# A nanobody at the surface of Veg protein

The target was Veg protein, and the binder a 112-residue nanobody. All structures and binding effects described here were computed, and would need confirming by experiment.

Target sequence: MPNSIVEIKKKLDERIGEHVLVKAQAGRKRITTHHGILSKTYPAVFVIHLNDEQGTLDRVSYSYTDLLTRNISIAFDEAE

Starting nanobody: EVQLVESGGGLVQAGGSLRLSCVASGISSLSYSMAWYRQPPGNERDWVATITRGGLYYADSVKGRFTVSRDNAKNTLYLQMNSLEPEDTATYYCWDIRRRIWGQGTLVTVSS

Here is the predicted structure of the unmutated complex.
Amino acid sequence: MPNSIVEIKKKLDERIGEHVLVKAQAGRKRITTHHGILSKTYPAVFVIHLNDEQGTLDRVSYSYTDLLTRNISIAFDEAE
Amino acid sequence: EVQLVESGGGLVQAGGSLRLSCVASGISSLSYSMAWYRQPPGNERDWVATITRGGLYYADSVKGRFTVSRDNAKNTLYLQMNSLEPEDTATYYCWDIRRRIWGQGTLVTVSS
């Protein structure tokens, strides 16, 4: 399990272009689940192209801290 | 040794179509997850499309115009590009996500 921003970034760098399932807090006791593509990584943030039922993608940047704090979680189609 | 080689690029007028191929050698089958990226002149490499076991995914800028597909018997990934625009001018790369292998790229130039 990655325990640092550096380790998280390394794992994401290796999986650019992959489909991800993104779970995010949407308020008190609400968790939303969206499909997305990990399209790019930057030193402080990474970019997910979220897909919705209308087929419109939103480009969203998250910090690696959002993963550490579990403000979001991501899962890839293949575990490793 | 595994190699990815893109082909099918060239000069095309706006509104035209091209079909890019990415042939993999040195393996018996393509990875389930493959992607296309492109790098416009003087810019960063941008995501275009991903094909997975579970679906097909496209950047907003190409959705409805580009179609990714694969032929596993030929170890080939395709990108069908229709209704091309000058903004599509770039070097196109295929990306084997699991093996972390990029192809060498094929240049697409779209003129007005």

Residues are numbered sequentially along each chain, not by an antibody scheme. The starting design leaned heavily on its framework: Tyr37 lay against the target's Ile16 and Gly17, Trp47 covered the target's Ile37, Ser39 and His49, and Glu44 and Asp46 formed salt bridges with the target's Lys40. The CDR2 loop touched the target's Gly17, His19 and Ile37, while CDR3 met its Glu14 to Glu18 stretch. Each trial edited the parent, meaning the best design so far.

## The CDR2 and CDR3 loops

In trial 1, the threonine 52 to tyrosine variant showed essentially unchanged predicted binding. This CDR2 threonine only grazed the target's His19, and the variant could not be placed reliably enough to say what the ring did.

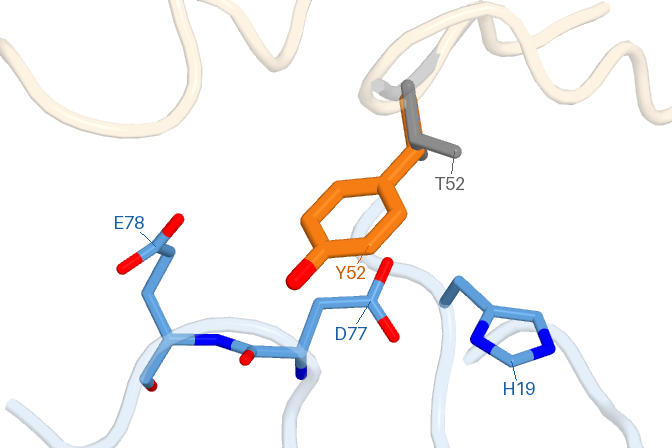
Threonine 52 to tyrosine, overlaid on the parent's pose near the target's His19, Asp77 and Glu78, with the old side chain gray, the new one orange and target residues blue. Only one of the repeated predictions is pictured each time, with dashes for its possible hydrogen bonds; only those that persist from model to model count as bonds in the text.

In trial 2, changing threonine 50 to glutamine was predicted to impair engagement. The CDR2 threonine had hydrogen-bonded to the backbone of the target's Gly17 and rested on its Ile37. No dependable pose emerged, but glutamine may have been too long to do both jobs.

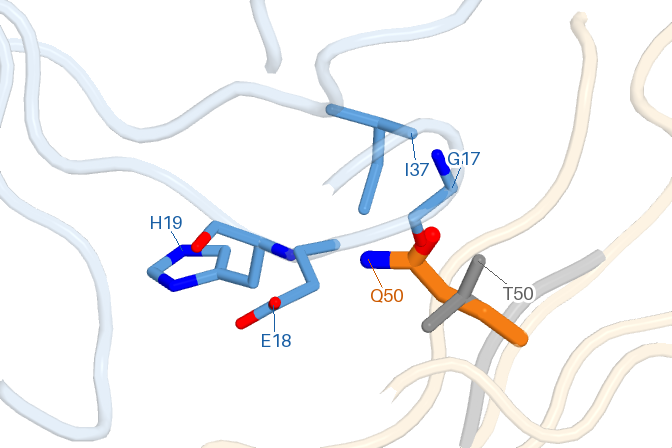
Threonine 50 to glutamine, overlaid on the parent's pose near the target's Gly17, Glu18, His19 and Ile37.

In trial 3, the computed effect of arginine 98 to isoleucine was detrimental. This CDR3 arginine had no lasting target contact and the variant's pose was uncertain, so contacts offered no explanation.

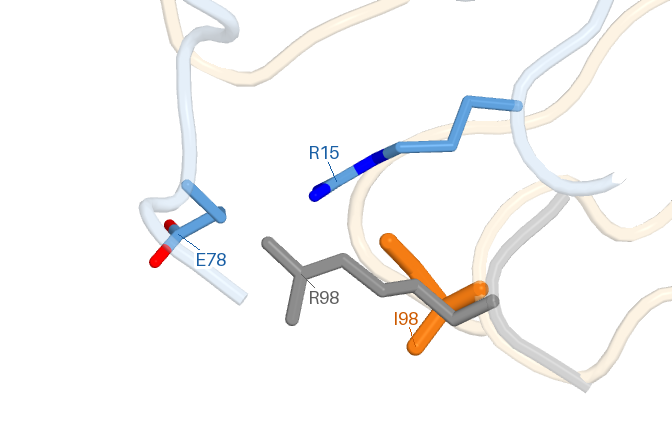
Arginine 98 to isoleucine, overlaid on the parent's pose near the target's Arg15 and Glu78.

In trial 4, with tyrosine 58 changed to glycine, modelled association was disfavored relative to the parent. The tyrosine had no consistent target contact, and the variant's placement was unclear. Glycine's flexibility may have loosened CDR2.

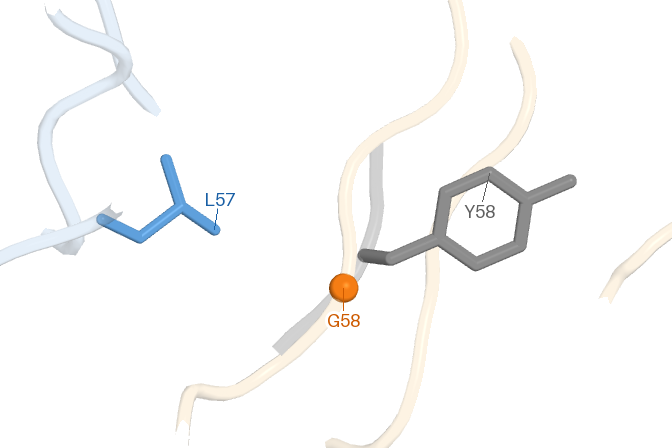
Tyrosine 58 to glycine, with the target's Leu57.

In trial 5, tryptophan 95 to arginine was expected to bind far more strongly than the parent. The CDR3 tryptophan had hydrogen-bonded to the backbone of the target's Ile16, whereas arginine formed a salt bridge with its Glu18. The pose shifted: binder Tyr37 exchanged a backbone hydrogen bond at the target's Ser39 for one at Ile16, Trp47 reached the target's Gly17, and Glu44 lost its bridge to the target's Lys40. Both charge pairing and reseating probably contributed. This variant became the parent.

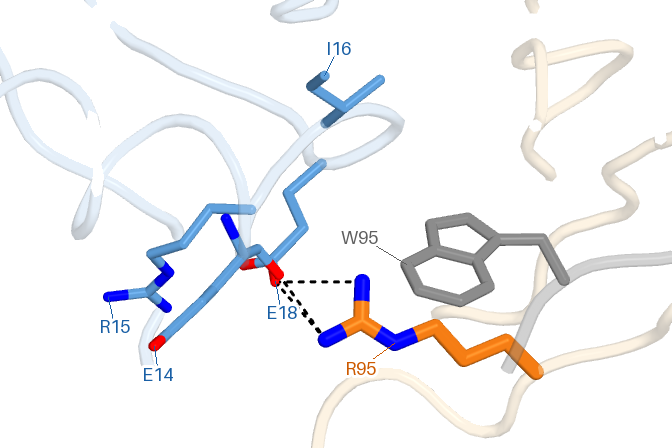
Tryptophan 95 to arginine, with the target's Glu14, Arg15, Ile16 and Glu18.

## Position 58 in CDR2

In trial 6, the tyrosine 58 to lysine variant showed no real change in predicted binding. In the shifted pose, residue 58 hydrogen-bonded through its own backbone to the target's His49, and lysine kept that bond.

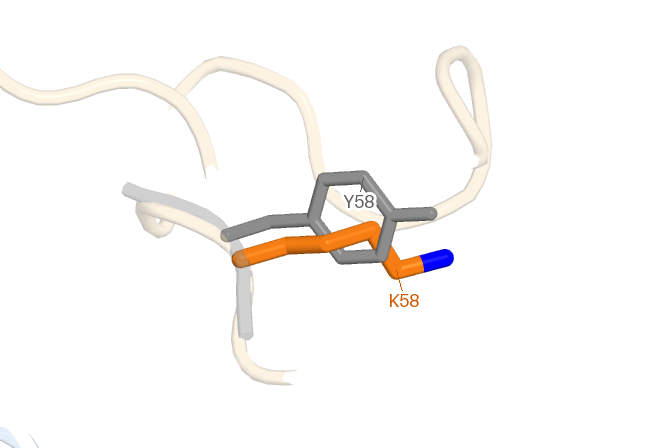
Tyrosine 58 to lysine, with no target residue near enough to draw.

In trial 7, tyrosine 58 to arginine was predicted to preserve engagement. Arginine retained the backbone bond and added a salt bridge with the target's Asp52. Exposed ion pairs often gain little over contact with water, which may have applied here.

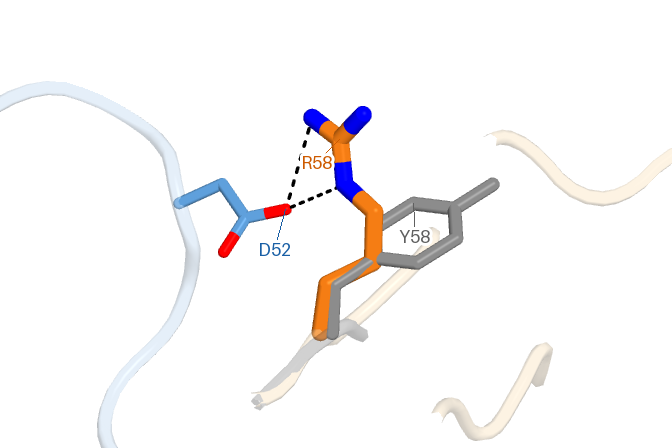
Tyrosine 58 to arginine, with the target's Asp52.

In trial 8, the modelled effect of tyrosine 58 to phenylalanine was neutral. The bond to the target's His49 again survived, suggesting that this position contributed mainly through its backbone. Tyrosine stayed.

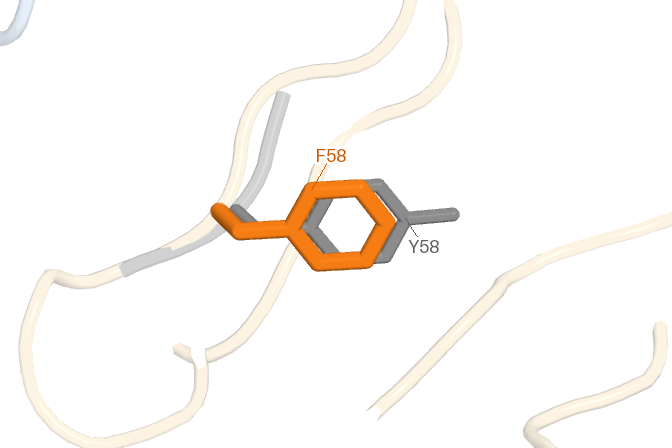
Tyrosine 58 to phenylalanine, with no target residue within drawing range.

## CDR3 and the neighboring CDR2 surface

In trial 9, with arginine 100 changed to lysine, predicted association was on par with the parent. Both side chains put a positive charge near the target's Arg15, so any repulsion presumably remained. Binder Arg95 gained a hydrogen bond to the backbone of the target's Ile16, but the edit was not kept.

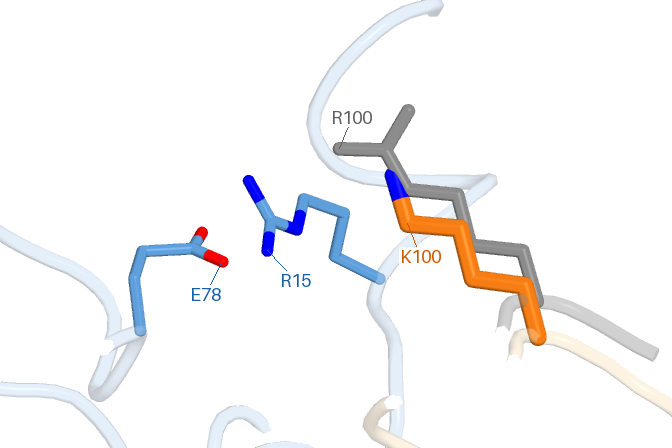
Arginine 100 to lysine, with the target's Arg15 and Glu78.

In trial 10, arginine 98 to leucine was expected to bind more strongly than the parent. Arginine had by now paired with the target's terminal Glu80; leucine instead lay against its Asp77, Glu78 and Ala79. CDR1 joined in, with Tyr32 packing on the target's Asp77 and bonding to the Glu78 backbone, and Ser33 hydrogen-bonding to Asp77. This broader fit apparently outweighed the lost salt bridge and a lost hydrogen bond from binder Tyr57 to the target's His19. The variant became the parent.

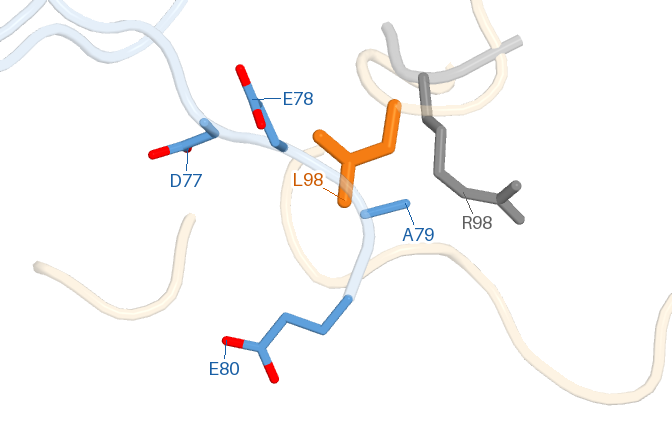
Arginine 98 to leucine, with the target's Asp77, Glu78, Ala79 and Glu80.

In trial 11, the tyrosine 57 to glycine variant showed about the same computed binding. The CDR2 ring had covered the target's His19, Gly36, Ile37, Leu50 and Asn51, while glycine merely brushed Ile37. Binder Gly54 gained a backbone hydrogen bond to the target's Asn51, but Arg95 lost its salt bridge. The contacts did not explain why such losses were tolerated. Tyrosine was retained.

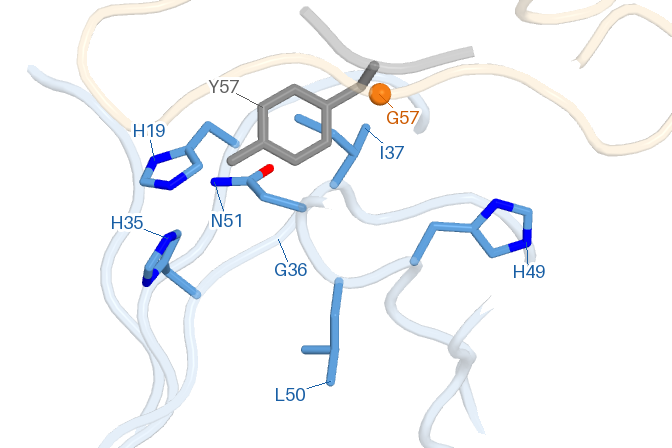
Tyrosine 57 to glycine, with the target's His19, His35, Gly36, Ile37, His49, Leu50 and Asn51.

In trial 12, arginine 95 to phenylalanine was predicted to impair engagement. The ring scarcely reached the target's Glu18 and could not pair with its charge. Hydrogen bonds from binder Tyr32 and Thr52 to the target's Glu78 and Asp77 also disappeared. Together with the earlier tryptophan, this suggested that a flexible cation suited the site better than an aromatic ring.

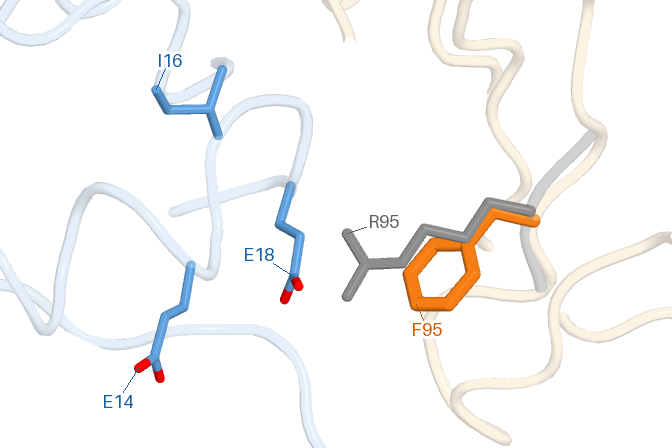
Arginine 95 to phenylalanine, with the target's Glu14, Ile16 and Glu18.

In trial 13, the computed effect of leucine 98 to isoleucine was neutral, and leucine stayed. Isoleucine covered the same target residues, Asp77 to Ala79. It had fared worse than arginine in trial 3, so the value of an aliphatic side chain here probably depended on the pose that came with Arg95.

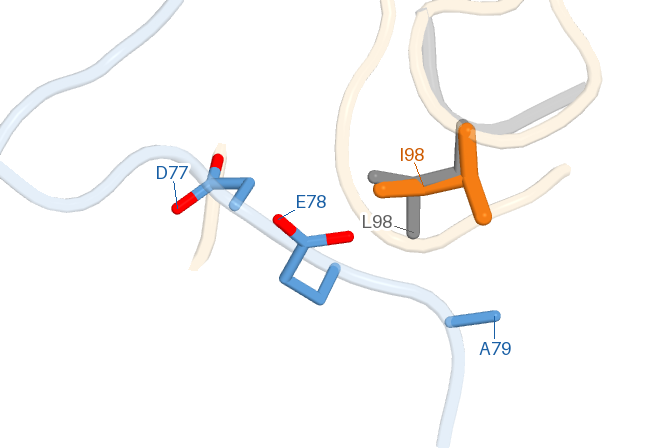
Leucine 98 to isoleucine, with the target's Asp77, Glu78 and Ala79.

## CDR1 and CDR2 around the target's His19 and Asp77

In trial 14, with serine 33 changed to lysine, modelled association was strongly disfavored relative to the parent. Lysine replaced serine's hydrogen bond to the target's Asp77 with a salt bridge, but binder Tyr32 lost its hold on that aspartate and Glu78, and Thr52 came off the target's His19. The longer side chain probably crowded its neighbors out of place.

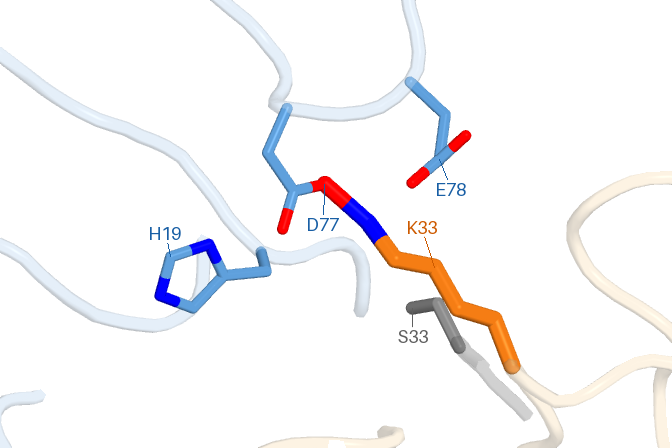
Serine 33 to lysine, with the target's His19, Asp77 and Glu78.

In trial 15, tyrosine 32 to arginine was expected to bind more weakly than the parent. Tyrosine had packed on the target's Asp77 and bonded to the Glu78 backbone; arginine made only glancing contact with Glu78. Binder Ser33 and Thr52 also lost their hydrogen bonds to the target's Asp77, suggesting that the ring had steadied the whole cluster.

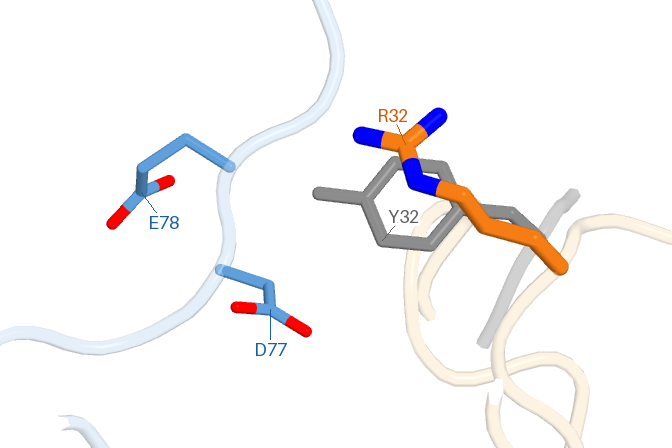
Tyrosine 32 to arginine, with the target's Asp77 and Glu78.

In trial 16, the glycine 54 to asparagine variant showed similar predicted binding. Where glycine had no persistent contact, asparagine hydrogen-bonded to the target's His19 and lay against both it and His35. Lost loop flexibility may have offset these gains, and glycine stayed.

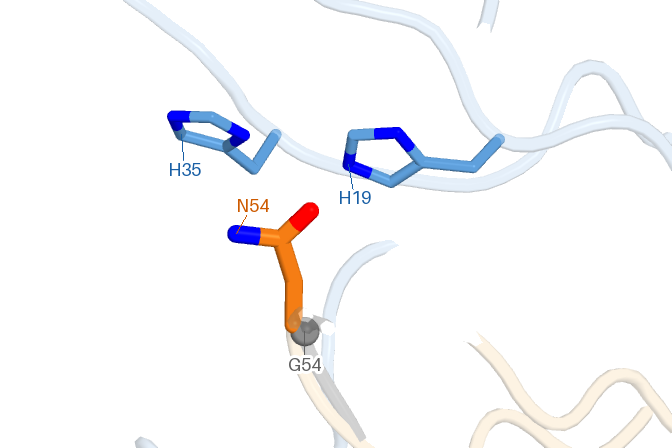
Glycine 54 to asparagine, with the target's His19 and His35.

In trial 17, threonine 52 to tyrosine was predicted to enhance engagement. Tyrosine kept threonine's packing on the target's His19 and hydrogen bond to Asp77, and added packing against that aspartate. Binder Tyr32 moved its hydrogen bond from the target's Glu78 to Asp77, Ser33 lost its own, and Arg100 gained a salt bridge with the target's Glu78. The same edit had been neutral in trial 1, so it probably needed the interface built since then. It was kept.

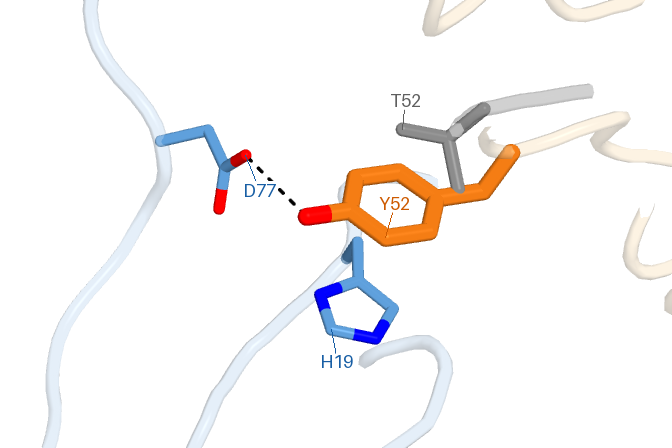
Threonine 52 to tyrosine, with the target's His19 and Asp77.

## The assembled interface

The best design carried tryptophan 95 to arginine, arginine 98 to leucine and threonine 52 to tyrosine. It was predicted to bind far better than the start, with moderate confidence in the modelled interface.

Final nanobody: EVQLVESGGGLVQAGGSLRLSCVASGISSLSYSMAWYRQPPGNERDWVATIYRGGLYYADSVKGRFTVSRDNAKNTLYLQMNSLEPEDTATYYCRDILRRIWGQGTLVTVSS

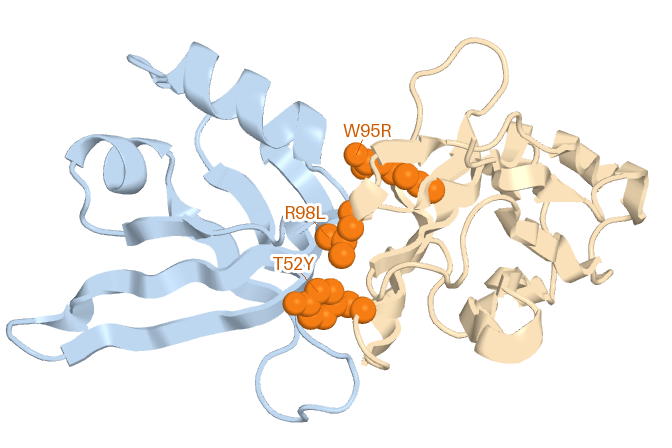
The final complex, with the target pale blue, the binder pale orange and the side chains that differ from the start as orange spheres.

The predictions favored a binder with arginine at 95, facing the target's Glu18, and shape-fitting residues around the target's Asp77 and Glu78: tyrosines at 32 and 52, leucine or isoleucine at 98, and a small side chain at 33. Binder Tyr37, Trp47 and the compact Thr50 held the surface around the target's Gly17 and Ile37, though only the threonine was tested. Positions 54, 57, 58 and 100 tolerated some change.

The predictions disfavored aromatic rings at 95, glutamine at 50 and, in the starting design, glycine at 58. They also disfavored long cations at 32 or 33, despite the acidic target residues nearby: a new salt bridge was a poor trade when it disturbed the surrounding fit.